Sequence changes in a minibinder designed against a glutaredoxin family protein

The target was a glutaredoxin family protein from an Actinomycetes bacterium.

Target sequence: MRVVSLYVGRDCHLCDIARSALGRLAEQERFVIDEIDITAVPALEAVYREWIPVVEVDRERISVYRVEEEPLLAHLRKAPLGDVTMSADPRSL

The site included a helical patch (A40, V41, A43, L44, V47 and Y48), nearby I36 and R59, and the C-terminal stretch from L81 to L93. The starting design was an 84-residue minibinder. Its first strand paired with target D83 to S87, and its helix lay against both the helical patch and the C-terminal stretch.

Starting binder sequence: GKWLPFTINFDGKTFNAKARKLKGGKLKAIVTDEKGNTSIWILDAKKITATLKDHDSKIPKEDLEMLEFYLRWALIQILIIQAQ

This is the structural model for those sequences.
């Protein structure tokens, strides 16, 4: 199952539009949307805040400010590049 | 400190990794490939970066570049889970 990461913030009209657009695309293609609120982590906010909404697949930035359907779908049709699997709970650090 | 184990996979290769907390919002990560070759990394939770500090010379440069990418991803996942 492919995962599309959507980085969003609060009071973000463009993020609402992107969420709706990805929801519609998920009806056409088999993927799960992982929505990440950057305000939960200051470091994420510092990196992403001026670009939100940001769409990433395989940790690669596909688009900023809006969903770009053709680049996203083209990327999703490629073979998965790789993954990271946690073997224990990071909260124990 | 306690080590957090995780796995990185790409290009049909499996890498066993572990990370532990350091001072200043940093983590030390050690990554071992299937042949036992290791690389040592510093992950910066403030800048969301992965910096290579040392590695066995047999590790292909291409693998080190991909590992930098997936270690940054691992760092983001750690931070998201810890914020819950």

All structures were computed, and the effect of each change was inferred from how favorably the modelled interface was rated, so nothing was measured. Each variant was made from and compared with the template, the best design up to that point. Replacements always refer to the binder.

(1) The variant carrying N9L, A19F, I48V and I81V was a poorer predicted binder. Leucine could not reproduce the side-chain hydrogen bond from binder N9 to target D83. The valines shortened side chains that had rested on the target's helical patch and on its P90 and R91. No reliable complex was obtained, so these remained only possible causes.

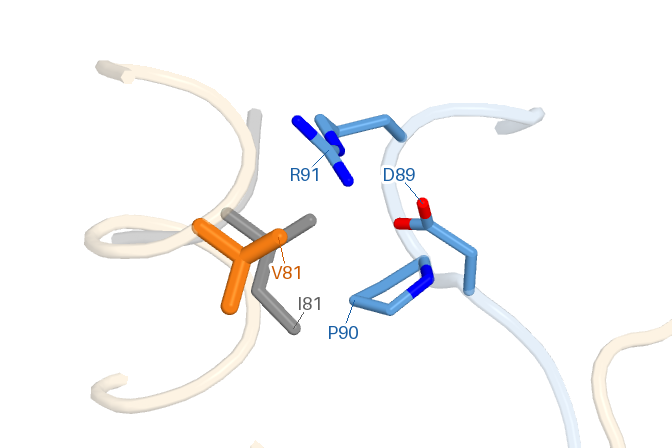
Replacement I81V beside target D89, P90 and R91, with the old side chain gray, the new one orange and target residues blue. In every panel, a dashed line is a polar contact in that particular model; the text follows the consensus of the predictions, so the two can differ.

(2) N9M, K46M, I78Y and I81N together were predicted to impair binding. The polar side chain facing target D83 was again removed, and the helix isoleucines around target M86, P90 and R91 gave way to a bulkier and a more polar residue. The binder's placement was too uncertain to separate these effects.

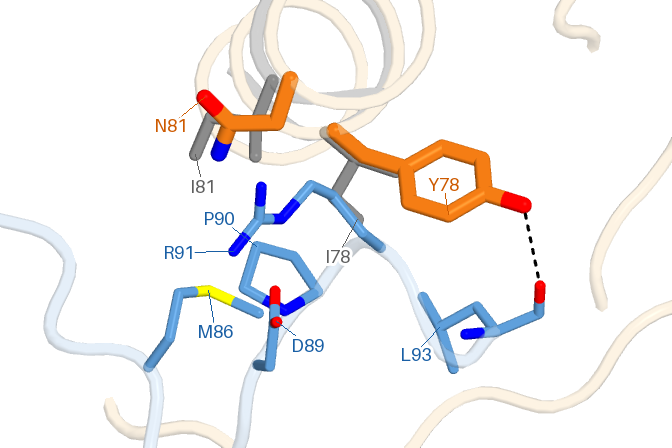
Replacements I78Y and I81N near target M86, P90, R91 and L93.

(3) For K2R with A19R, the predicted effect was negative. Both original residues had only grazed the end of the target, around L93. The variant had no dependable pose, and such marginal contacts did not explain the result.

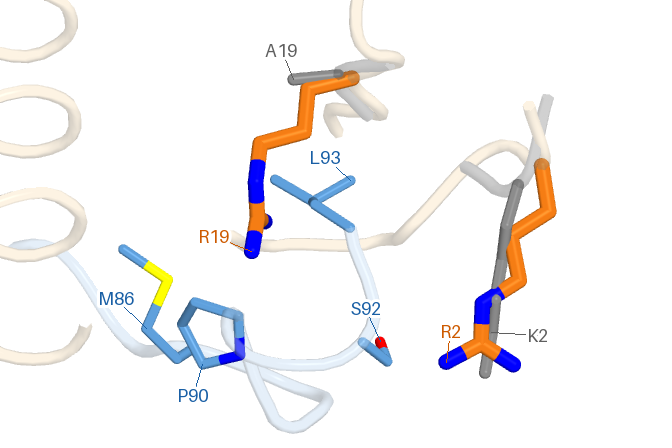
Replacements K2R and A19R, laid onto the template's pose, near target P90, S92 and L93.

(4) Combining L4S, T7F, I8N and F10L in the first strand gave a poorer predicted binder. Binder L4 had packed against target A88, P90 and L93, and binder T7 had paired with the backbone of target T85. Less hydrophobic bulk at positions 4 and 8 may have unsettled the strand, although no trustworthy complex was available to show this.

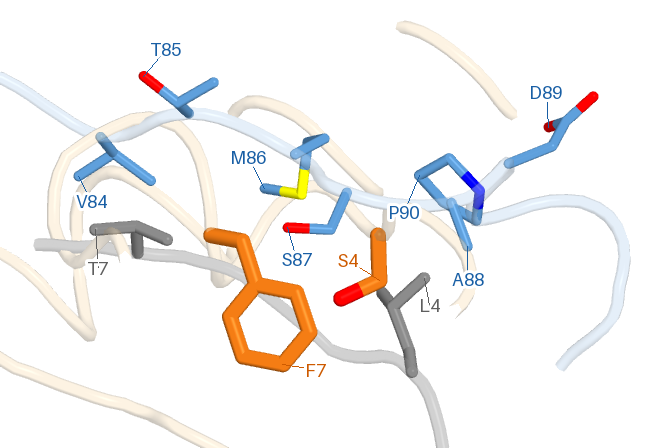
Replacements L4S and T7F, laid onto the template's pose, along target V84 to P90.

(5) The set A45N, K46E, L79A and Q84G was predicted to impair binding. Among the original residues, only binder L79 had made a substantial contact, with target V41. Alanine would offer that residue less surface, but the pose was unresolved and no single replacement could be blamed.

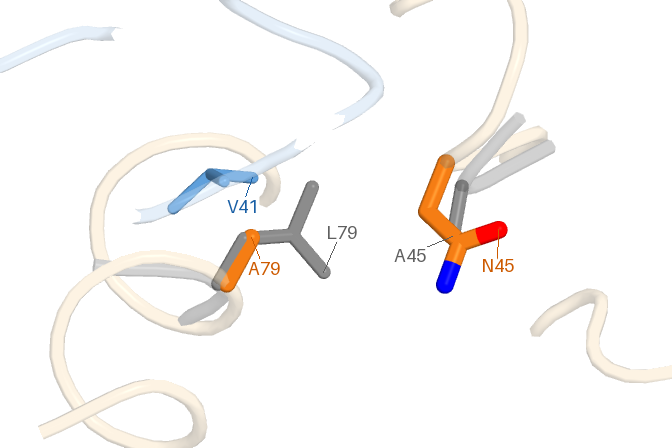
Replacements L79A and A45N, shown with target V41.

(6) R72M left predicted binding essentially unchanged, and the template was kept. The arginine had just brushed target Y48, and methionine found no stable partner, so there had apparently been little to lose.

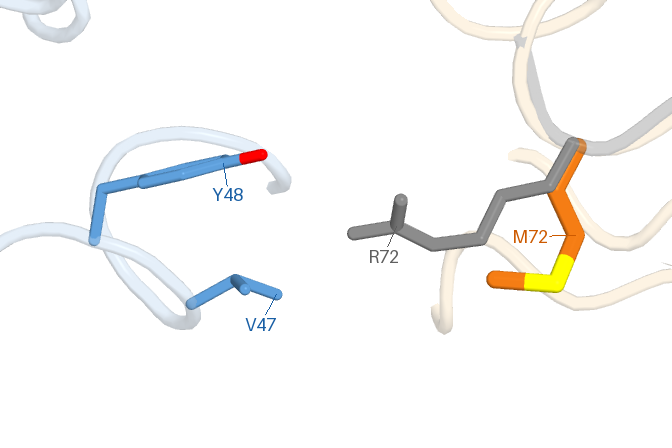
Replacement R72M near target V47 and Y48.

(7) With F6Q, I48K, F69L and W73F, the predicted effect was strongly negative. All the original residues had packed on the target: F6 on M86, I48 on the helical patch, F69 on D58 and R59, and W73 on R59 and V84. Putting glutamine and lysine against nonpolar surfaces was a plausible cause, though the variant could not be placed with confidence.

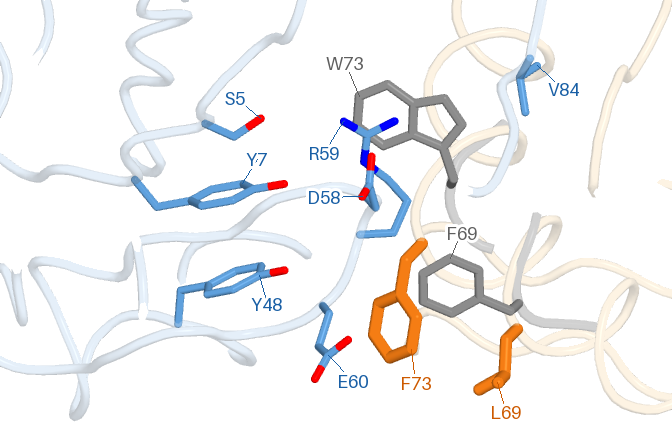
Replacements W73F and F69L, laid onto the template's pose, near target D58, R59 and V84.

(8) D11N, L43S, I48F and W73L produced a poorer predicted binder. Phenylalanine may have fitted target A43, L44 and V47 less well than isoleucine, and leucine offered less surface to target R59 and V84 than tryptophan. Without a credible pose, neither explanation could be checked.

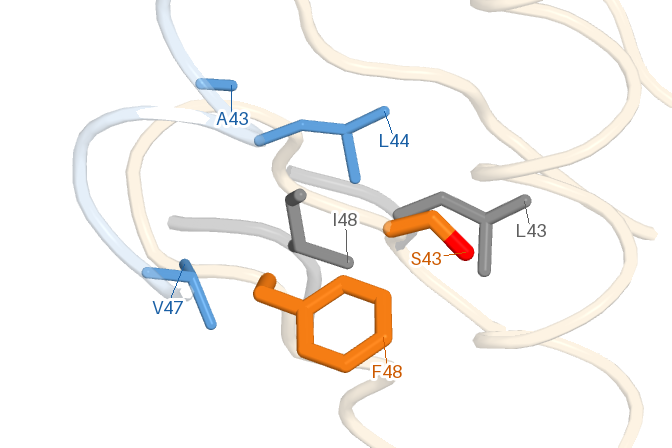
Replacements I48F and L43S, laid onto the template's pose, with target A43, L44 and V47.

(9) A45S with F69P was predicted to improve binding, and this variant became the template. Serine, like alanine, only skimmed target A43. In the binder's helix, proline kept the packing on target R59 but gave up that on D58. A compact residue may have let the helix seat better, and binder R72 now formed a hydrogen bond to target Y48. Neither replacement was tested alone.

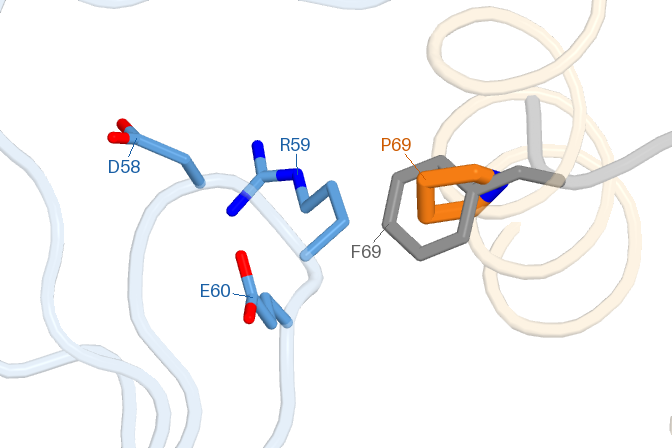
Replacement F69P beside target D58, R59 and E60.

(10) The predicted effect of R72H with I80M was neutral, and neither was retained. Histidine lost the hydrogen bond to target Y48, while methionine stayed on target I36 and exchanged L44 for A40. Either the hydrogen bond mattered little or the new packing offset its loss.

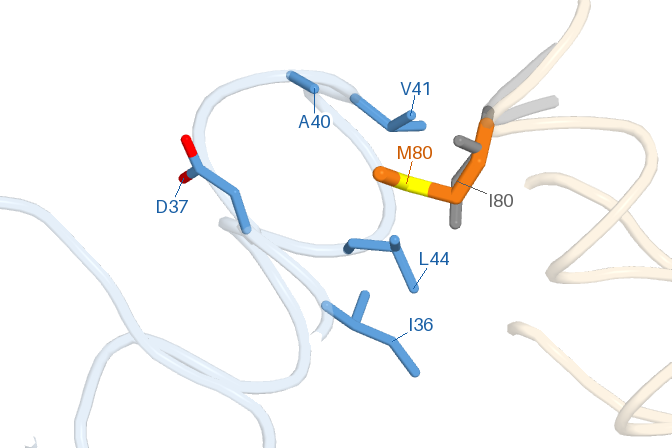
Replacement I80M among target I36, A40, V41 and L44.

(11) Pairing I48M with R72K gave a poorer predicted binder. Methionine held target V47 but lost A43, lysine did not keep the hydrogen bond to target Y48, and binder P69 came off target R59. Because position 72 had tolerated other residues, loss of the branched isoleucine was the likelier cause.

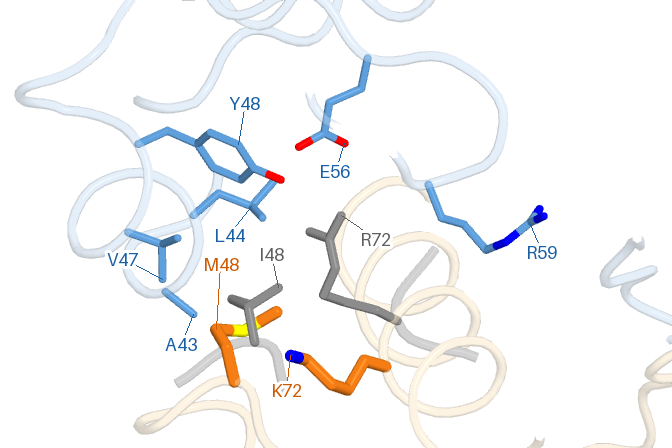
Replacements I48M and R72K near target A43, V47, Y48 and R59.

(12) T7Y made no appreciable difference to predicted binding and was not carried forward. The backbone hydrogen bond to target T85 persisted, as expected for an interaction that does not use the side chain. The ring added packing on that residue, while binder P69 lost its contact with target R59.

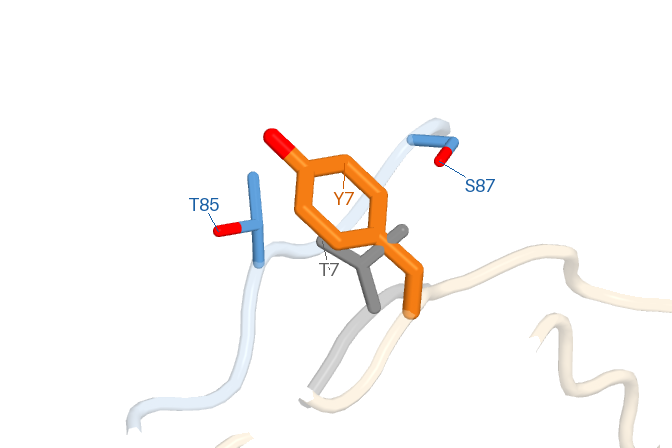
Replacement T7Y beside target T85 and S87.

(13) W73E alone was predicted to improve binding greatly, and it entered the template. Tryptophan had packed against target I36, R59 and V84. Glutamate gave up I36, kept the other contacts and formed a salt bridge with R59. Pairing the arginine's positive charge was probably worth more than covering it with a large ring.

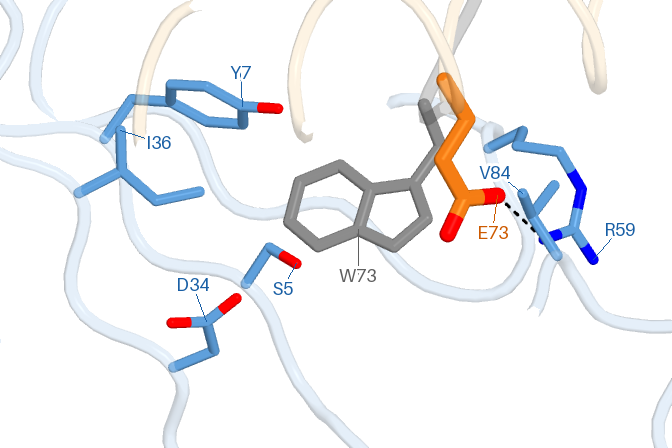
Replacement W73E near target I36, R59 and V84.

(14) The variant with F6W and K21F was a much poorer predicted binder. Tryptophan still lay on target M86, and phenylalanine packed on target L93, which lysine had hardly reached. However, binder Q82 no longer packed on target P90. The added bulk may have shifted the target's tail, although the contact changes were modest for so large an effect.

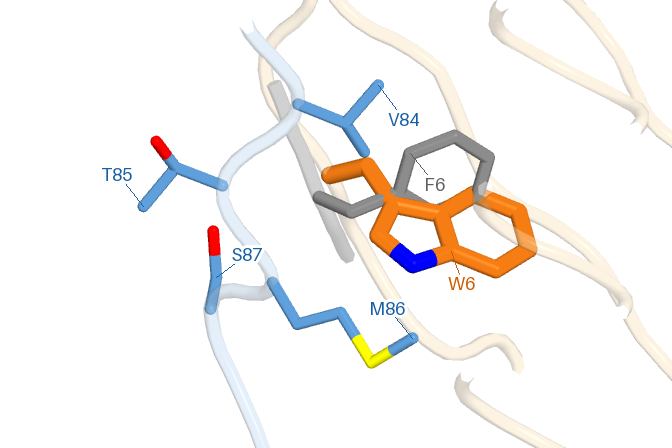
Replacement F6W beside target V84 to S87.

(15) For K21W with Q82N, the predicted effect was negative. Glutamine had packed on target P90 and formed a hydrogen bond to its backbone, and the shorter asparagine did neither. Tryptophan made no lasting contact. Binder L4 also lost target A88 and P90, and binder P5 lost A88, suggesting a looser hold on the tail.

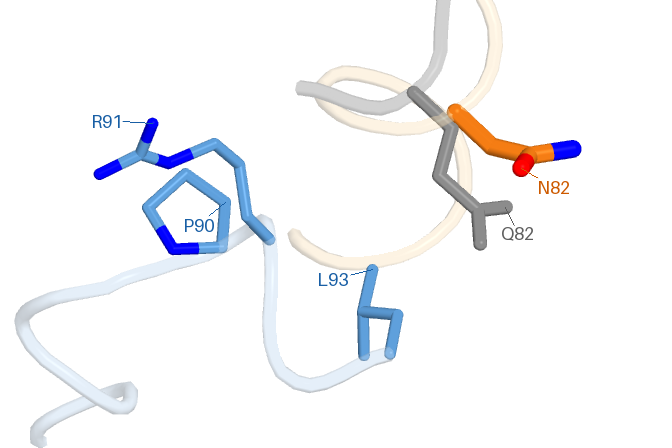
Replacement Q82N near target P90, R91 and L93.

(16) I78F was predicted to impair binding. Phenylalanine contacted target M86 and P90 as isoleucine had, but packing was lost between binder P5 and target A88 and between binder Q82 and target P90. The ring was probably too large to fit without disturbing its neighbors.

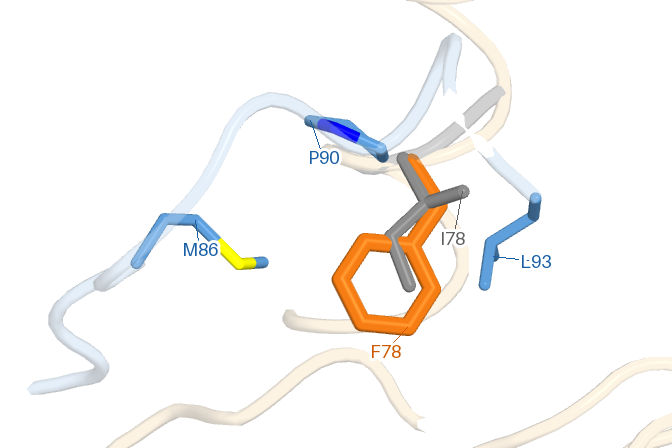
Replacement I78F near target M86, P90 and L93.

(17) K2Y, I40E, M66E and E68K together yielded a better predicted binder, which became the template. Tyrosine packed on target S92 and L93, where lysine had made only glancing contact, and the other replaced positions had no steady target contact. Binder Q77 gained a hydrogen bond to the backbone of target V84, while binder Y70 lost packing on target D83. The tyrosine offered the most direct explanation, but its contribution was not isolated.

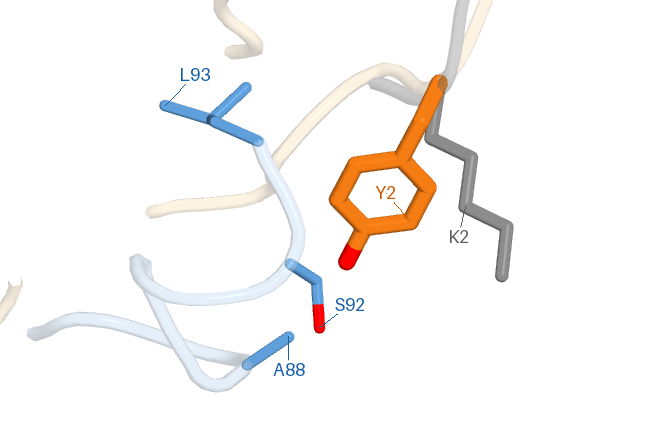
Replacement K2Y near target A88, S92 and L93.

(18) With I81A, predicted binding stayed about the same, and the template was unchanged. Alanine kept target P90 but lost R91. Binder Y70 exchanged a hydrogen bond to the backbone of target L81 for packing on D83, binder I78 gained target L93, and binder Q82 lost packing on P90. These changes appeared to balance.

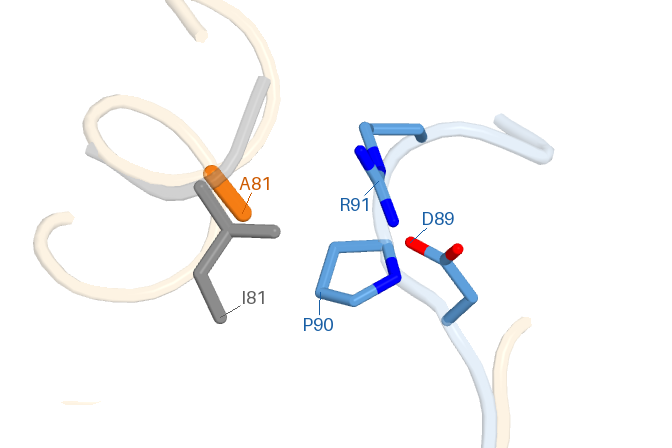
Replacement I81A beside target D89, P90 and R91.

(19) A74W with I81L had a negative predicted effect. Tryptophan packed on target V84 and M86, which alanine had scarcely contacted, and leucine kept target P90 while trading R91 for M86. Binder P5 lost its backbone hydrogen bond to target S87 and its packing on A88, and binder Y2 lost target S92. Crowding around M86 may have pried the paired strands apart.

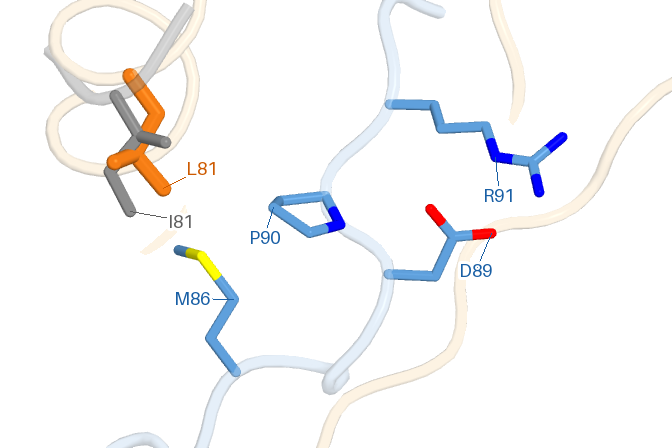
Replacement I81L near target M86, P90 and R91.

The best design was variant 17, which carried A45S, F69P, W73E, K2Y, I40E, M66E and E68K. It was a far better predicted binder than the starting design, and its interface was modelled with confidence.

Final binder sequence: GYWLPFTINFDGKTFNAKARKLKGGKLKAIVTDEKGNTSEWILDSKKITATLKDHDSKIPKEDLEELKPYLREALIQILIIQAQ

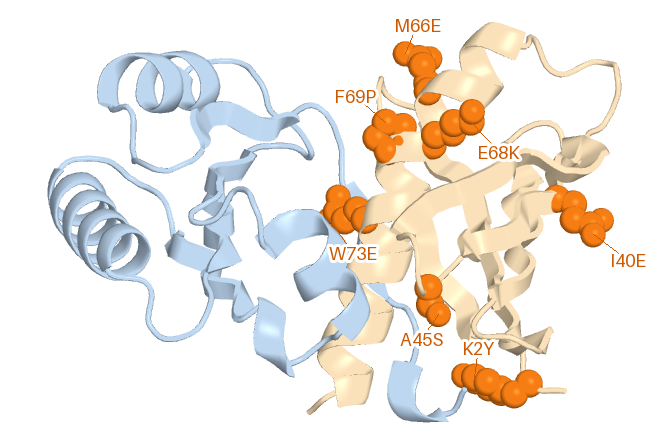
The whole final complex, with the target pale blue, the binder pale orange and side chains that differ from the start as orange spheres.

The predictions favored a binder that paired its backbone at positions 5, 7 and 9 with target S87, T85 and D83, with N9 adding a polar contact to D83. The clearest side-chain preference was for glutamate at binder position 73, opposite target R59, and the compact P69 lay against the same arginine. The target's helical patch and I36 were covered by aliphatic side chains at binder positions 48, 76, 79 and 80. Its tail was held by binder L4, F6 and I78, by glutamines at 77 and 82 that reached its backbone, and by an aromatic residue at position 2, although several of these preferences rested on combined replacements.

Binder positions 7, 72 and 81 each tolerated a different side chain. The predictions argued mainly against extra bulk around target M86 and P90, shown directly at binder position 78 and suggested at 6 and 74. Shortening binder Q82 or replacing I48 also appeared unfavorable, though both were tested only alongside other changes.